# Nanobody contacts on a Paracoccus N-acetyltransferase domain protein

A loop methionine, surrounded by the binder's phenylalanines, marked this site on an N-acetyltransferase domain-containing protein from Paracoccus. All structures and binding effects described here came from computation rather than experiment.

Target, possibly one domain of the protein: MLPLRLRAEHRDGPQSGMGLLARHPARFRLRGLNRPDAPLLAAHLLRLSPEDRRARFHGGMSESAINGYVNRIDWHGAYVFGTFIGGELRGVAELVPMGDGDAEIAVSVEPRFRHDGLGRLLVVAAMLAARRLGMARVVLDYLPRNTAMAALMKELGARTQFKGQVIEAVITLPARQEAGATEEA

Starting nanobody, numbered sequentially: QVQLQESGGGLVQAGGSLRLSCAASGRTSSIFFMGWFRQAPGKEREFVTAIFWSVSYTNYADSVKGRFTISRDNAKNTAYLQMNSLKPEDTAVYYCAGLFLVNRATFEFEYYWGQGTQVTVSS

Structure prediction before any mutation:
Amino acid sequence: MLPLRLRAEHRDGPQSGMGLLARHPARFRLRGLNRPDAPLLAAHLLRLSPEDRRARFHGGMSESAINGYVNRIDWHGAYVFGTFIGGELRGVAELVPMGDGDAEIAVSVEPRFRHDGLGRLLVVAAMLAARRLGMARVVLDYLPRNTAMAALMKELGARTQFKGQVIEAVITLPARQEAGATEEA
Amino acid sequence: QVQLQESGGGLVQAGGSLRLSCAASGRTSSIFFMGWFRQAPGKEREFVTAIFWSVSYTNYADSVKGRFTISRDNAKNTAYLQMNSLKPEDTAVYYCAGLFLVNRATFEFEYYWGQGTQVTVSS
Repeated sequence: MLPLRLRAEHRDGPQSGMGLLARHPARFRLRGLNRPDAPLLAAHLLRLSPEDRRARFHGGMSESAINGYVNRIDWHGAYVFGTFIGGELRGVAELVPMGDGDAEIAVSVEPRFRHDGLGRLLVVAAMLAARRLGMARVVLDYLPRNTAMAALMKELGARTQFKGQVIEAVITLPARQEAGATEEA
Repeated sequence: QVQLQESGGGLVQAGGSLRLSCAASGRTSSIFFMGWFRQAPGKEREFVTAIFWSVSYTNYADSVKGRFTISRDNAKNTAYLQMNSLKPEDTAVYYCAGLFLVNRATFEFEYYWGQGTQVTVSS
């Protein structure tokens, strides 16, 4: 089984990724997903529009293709994060190792929830996981029209270039720090 | 469980500066981010700034960019907010908040809030 090449889809503006947490902290939850959450992931992906599915995946994805993709996830080898609003899964990030110390991040947030910065939190959560795994770099692909993702990649210090129909962003992760090291913002 | 101890705040004239501090205690080795939110009279609480612990990333609201600087001291599990060039519209209660990774196996996060400190900027 070959892994699909994934794309990140982030539509939050340059405003904070903390707007919902500021206004409605009791409704917000961020956590990792596991095998029992597979139906929630499938439902989230099925709620994406056809255009958002194209932005999230290379090519269109039918309902059966999405269900097949979710059923084939190797939950031992991947890290998946979800944001929940009022108990419903509204955004997802997937960290998928590519080999060579690199990993791909794919992210999607449902349209009704995009202006609260959930995509930003999901990307940084996936980067946390990548750093804890000792990865050197993370890679995101996104469509050129995705100005929100472009702004976030600039804030995170990504190097970008065109790769066919997408922009590839590469973020070099900070080396893991041991006791005695000083870190500044 | 985590507790956030805030300090700083007060009255300052426009153009002045203040420094806020927020110290986390308890299970603090798993900080995801710490930061500040503020609420002015008659307005909704809004995001000000956050510093992410593991990935060397800071985020600022547009209204404070260039005037406010967030920093941290890892040894003390403390975040600092340096507020320069203060304006009357910065008058608000400032709340420290943080999101903490509380279960590494399941990547579960919990957030905590301080009680807030008043910042008042007079004309």

The binder's Phe33, Phe47 and Phe52 met that methionine, Met18. CDR1 and CDR2 covered the target helix carrying Leu121, Val124 and Leu128, while CDR3 lay along the strand around Leu30. Each variant was compared with the parent sequence, the best design up to that point.

## The methionine and neighbouring helices

A50P with F52L, both in CDR2, was predicted to be strongly deleterious. No reliable pose emerged. Ala50 had only grazed the target's Met18, but Phe52 had covered Met18, Leu121 and Val124. Leucine offers less surface, and proline may distort the binder's strand.

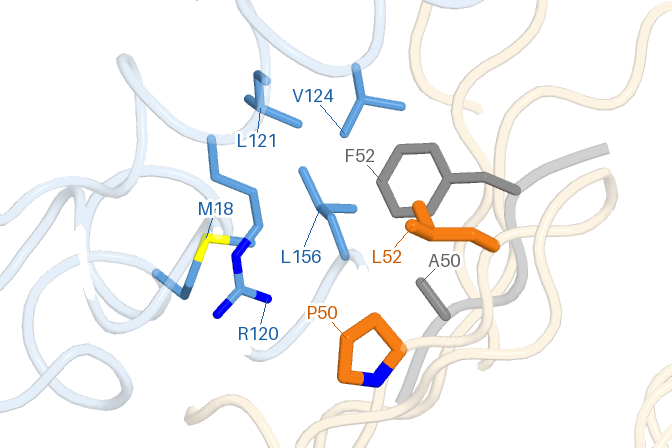
F52L and A50P near target Met18, Leu121 and Val124, with old side chains gray, new ones orange and target residues blue. Here and below, any dashes link polar atoms that lie close in one sampled model; some don't hold up in repeat predictions, and the text doesn't count them.

F33L in CDR1 with Y111W in CDR3 ranked lower. Leu33 left the target's Leu21 and only brushed Met18 and Leu121. Trp111 lay against Leu21 and Phe28, but lacked tyrosine's hydrogen bonds to the backbone of Pro25 and Ala26. The whole pose shifted.

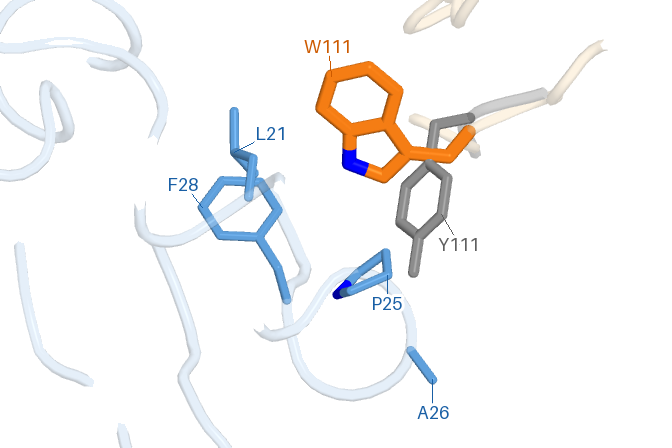
Y111W beside target Leu21, Pro25, Ala26 and Phe28.

F32W in CDR1 with I51L in CDR2 came out far behind in the prediction. Trp32 exchanged the target's Leu30 and Val124 for Ala129 and Arg132, suggesting that the larger ring did not fit the same space. Position 51 made no lasting target contact in either form.

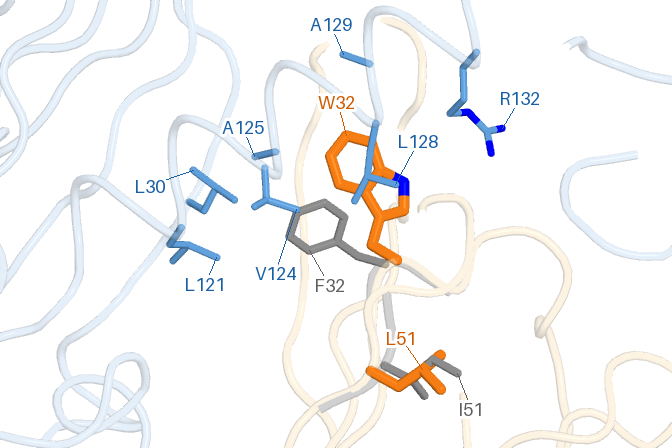
F32W and I51L with target Leu30, Val124, Leu128 and Arg132.

The CDR2 pair W53T and V55I was predicted to impair binding. Thr53 lost tryptophan's faint contact with the target's Glu183, while Ile55 kept Met127 and added Val124. Nearby, the binder's Phe52 and Tyr57 stopped packing against Leu121 and Arg120, respectively, perhaps outweighing that gain.

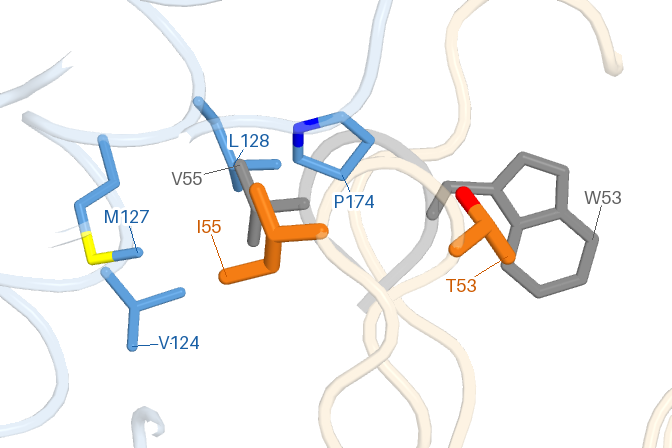
V55I and W53T with target Val124 and Met127.

With A50P and Y111I, the modelled interaction got much weaker. Pro50 made no lasting contact, and Ile111 retained only the target's Leu21. Both variants containing Pro50 fared very poorly, casting suspicion on proline, although it was never tested alone.

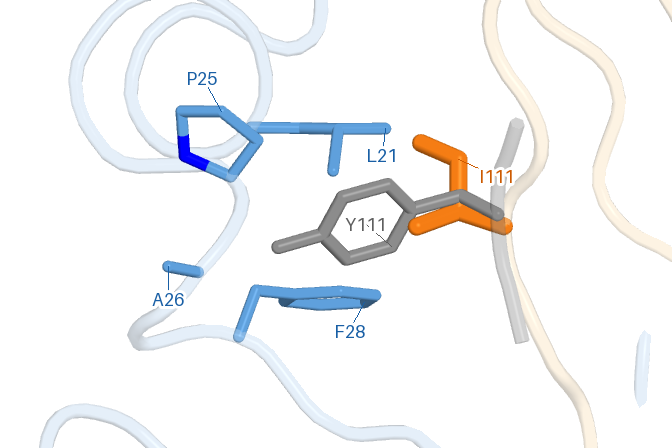
Y111I near target Leu21 and Pro25.

V55L with Y111L was predicted to be beneficial and became the parent sequence. Leu55 moved from the target's Met127 to Leu128 and Pro174, both suitable nonpolar partners. Leu111 kept only Leu21, so tyrosine's hydrogen bonds were dispensable in this combination. The binder's Phe32, Leu99 and Glu108 gained contacts with Leu121, Phe28 and Arg31, respectively. Neither mutation could be credited separately.

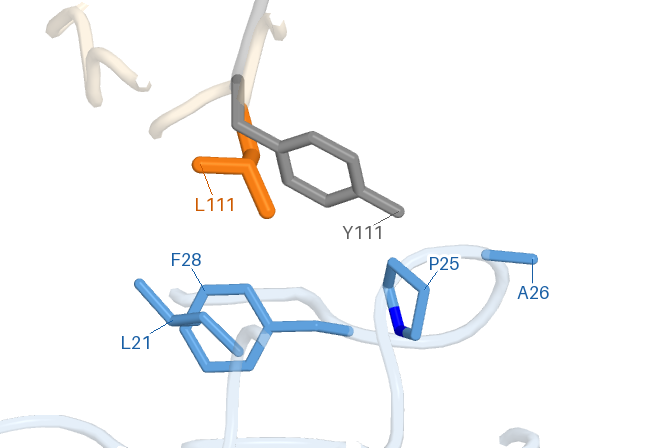
Y111L near target Leu21, Pro25 and Phe28.

## The strand edge and C-terminal tail

The CDR3 pair T106I and F109Y ranked higher and was carried forward. Both positions kept their backbone hydrogen bonds, to the target's Gly32 and Leu30, respectively. Tyr109 traded Leu128 for the terminal Ala185. The binder's Arg104 no longer sat close to the target's Arg132, which may have relieved repulsion, and Phe52 regained Leu121.

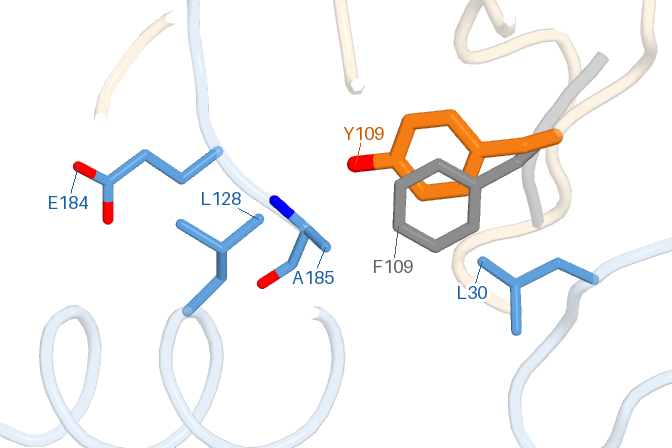
F109Y with target Leu30, Leu128 and Ala185.

## Aromatic cover over the helical face

F52V with N59H in CDR2 was predicted to impair binding severely. His59 formed hydrogen bonds to the target's Arg120 and Glu155, where asparagine had simply rested against Arg120. Val52, however, kept only Val124, abandoning Met18, Arg120 and Leu121. The new polar contacts apparently could not replace the ring's coverage.

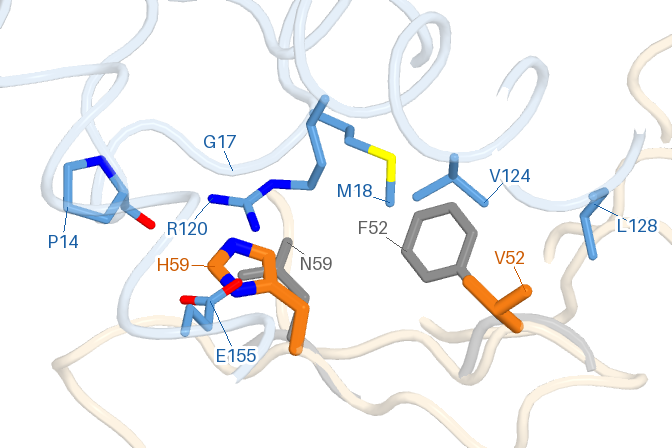
N59H and F52V with target Met18, Arg120, Val124 and Glu155.

F33Y with the reversion Y109F came out behind in the prediction. Tyr33 stayed against the target's Met18 and Leu21 but lost Leu121, and its hydroxyl may suit this nonpolar patch poorly. Phe109 preserved tyrosine's contacts, though its own contribution remained uncertain.

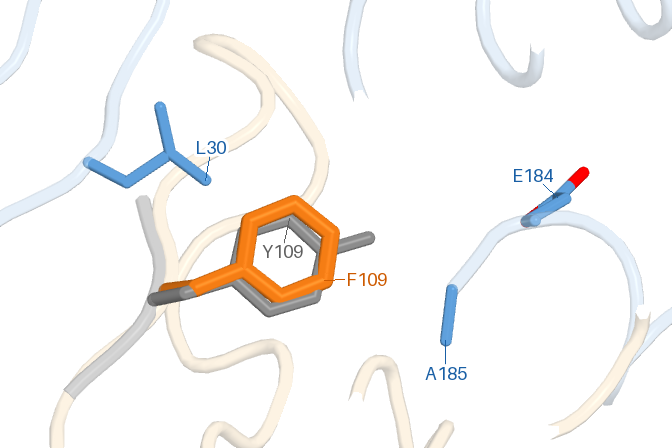
Y109F beside target Leu30 and Ala185.

L55I with Y57A weakened the modelled interaction. Ile55 swapped the target's Leu128 and Pro174 for Val124. Tyr57 had hydrogen-bonded to Arg120 and Glu155 while covering Val124 and Leu156, whereas alanine merely skimmed Leu156.

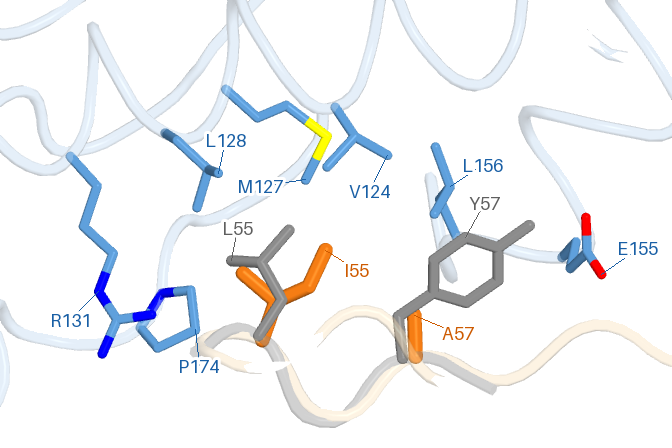
L55I and Y57A with target Val124, Leu128, Glu155 and Leu156.

S29Q in CDR1 with L55I was predicted to be neutral, leaving the parent sequence unchanged. Gln29 lost serine's marginal contact with the target's Glu183, and Ile55 again settled on Val124. This tolerance of isoleucine pointed to Y57A as the likely cause of the preceding loss.

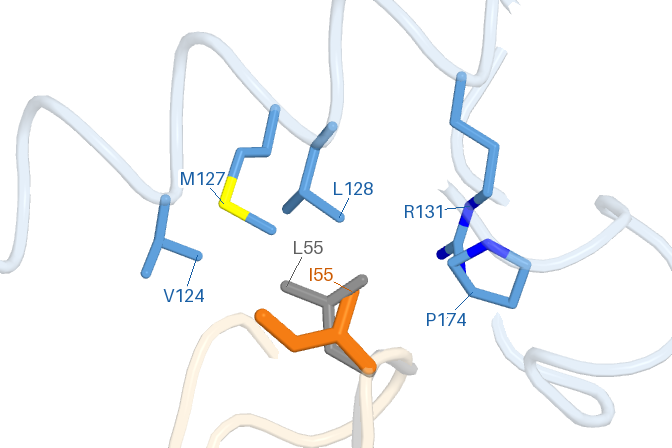
L55I among target Val124, Leu128 and Pro174.

## CDR3 and the rim of the site

R104K with I106V ranked about level and was not adopted. Lys104 moved the salt bridge from the target's Glu183 to Glu184, so the acidic tail seemed to accommodate either positive side chain. Val106 preserved the bond to Gly32, which involves only backbone atoms.

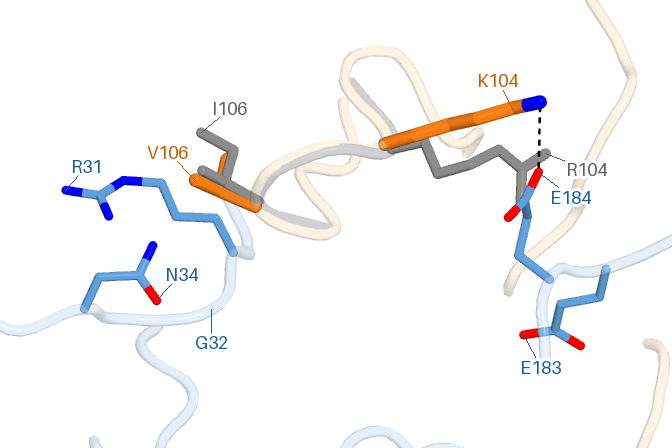
I106V and R104K with target Gly32, Glu183 and Glu184.

E110Y with L111V was predicted to be deleterious. Tyr110 lay against the target's Arg29 but could not reproduce glutamate's salt bridge. Val111 kept Leu21 and added Phe28, making the lost charge pair a plausible explanation.

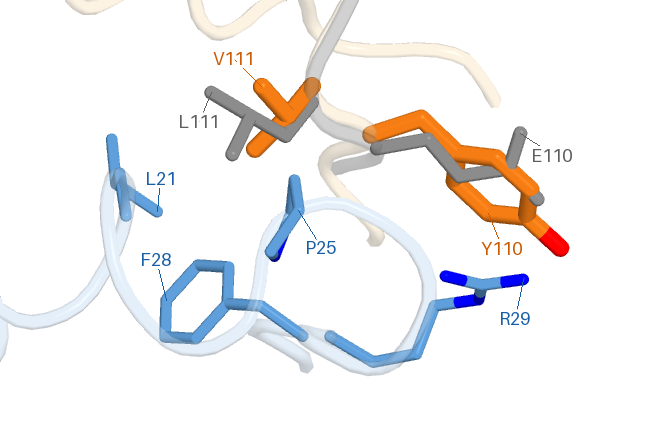
L111V and E110Y with target Leu21, Phe28 and Arg29.

L99R with Y109D ranked far lower. No dependable pose was found. Leu99 had touched the target's Phe28 and Leu30, and Tyr109 had also covered Leu30. Burying charges against these hydrophobic residues would probably be costly.

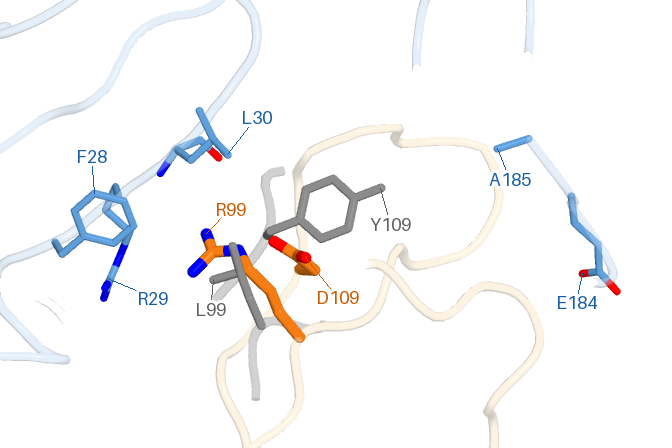
Y109D and L99R near target Phe28 and Leu30.

S30G in CDR1 with F107K in CDR3 left predicted binding essentially unchanged and was not kept. Gly30 lost faint contacts with the target's Glu183 and Glu184. Lys107 replaced phenylalanine's packing on Arg132 with a like-charge approach, perhaps offset by a new hydrogen bond to the Ala185 backbone.

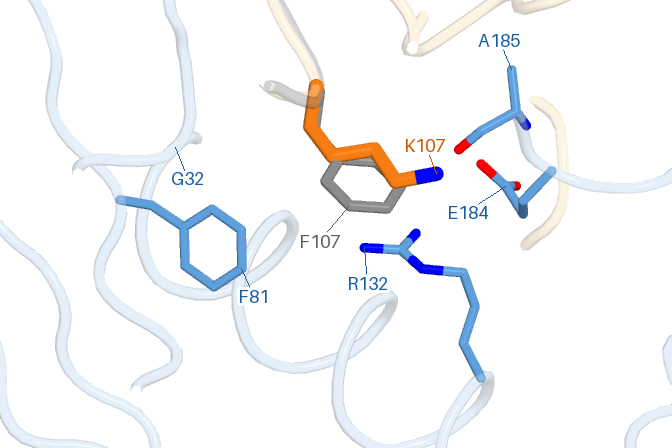
F107K with target Arg132 and Ala185.

## CDR1 and the strand edge

F33Y with the reversion I106T came out behind in the prediction. Tyr33 kept the target's Met18, Leu21 and Leu121, and Thr106 kept the Gly32 bond, so these contacts did not explain the result. Elsewhere, the binder's Ser54 lost its backbone hydrogen bond with Arg131, and Arg104 again approached the target's Arg132.

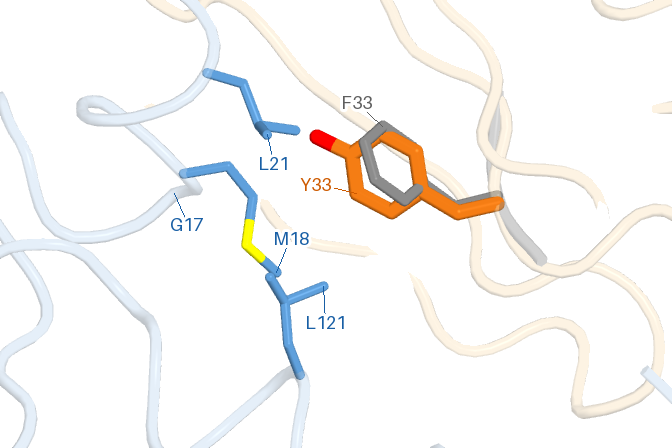
F33Y among target Met18, Leu21 and Leu121.

## The assembled interface

The best design carried V55L, T106I, F109Y and Y111L. It ranked far higher than the starting nanobody, with a confidently predicted interface.

Final sequence: QVQLQESGGGLVQAGGSLRLSCAASGRTSSIFFMGWFRQAPGKEREFVTAIFWSLSYTNYADSVKGRFTISRDNAKNTAYLQMNSLKPEDTAVYYCAGLFLVNRAIFEYELYWGQGTQVTVSS

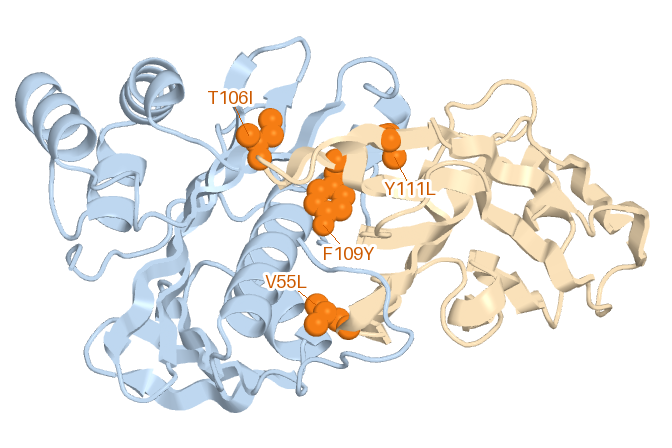
The final complex, with the target pale blue, the binder pale orange and side chains differing from the start as orange spheres.

## What the predictions favored

The predictions favored phenylalanines at binder positions 32, 33 and 52, covering the target's Met18, Leu21 and the helix from Leu121 to Leu128. Tyr57 supplied both a ring and hydrogen bonds beside the target's Arg120 and Glu155. Leucine or isoleucine suited binder position 55, and leucine was the preferred residue at 111.

Along the target's strand, the favored CDR3 combined backbone bonds from Ile106 and Tyr109, nonpolar cover from Leu99, and a salt bridge from Glu110 to Arg29. Arginine or lysine at binder position 104 complemented the acidic tail, while 29, 30 and 107 appeared tolerant.

Because mutations came in pairs, individual preferences remained inferences. The predictions argued against proline at binder position 50, tryptophan at 32, leucine or tyrosine at 33, smaller side chains at 52 or 57, and charges facing the target's Phe28 and Leu30.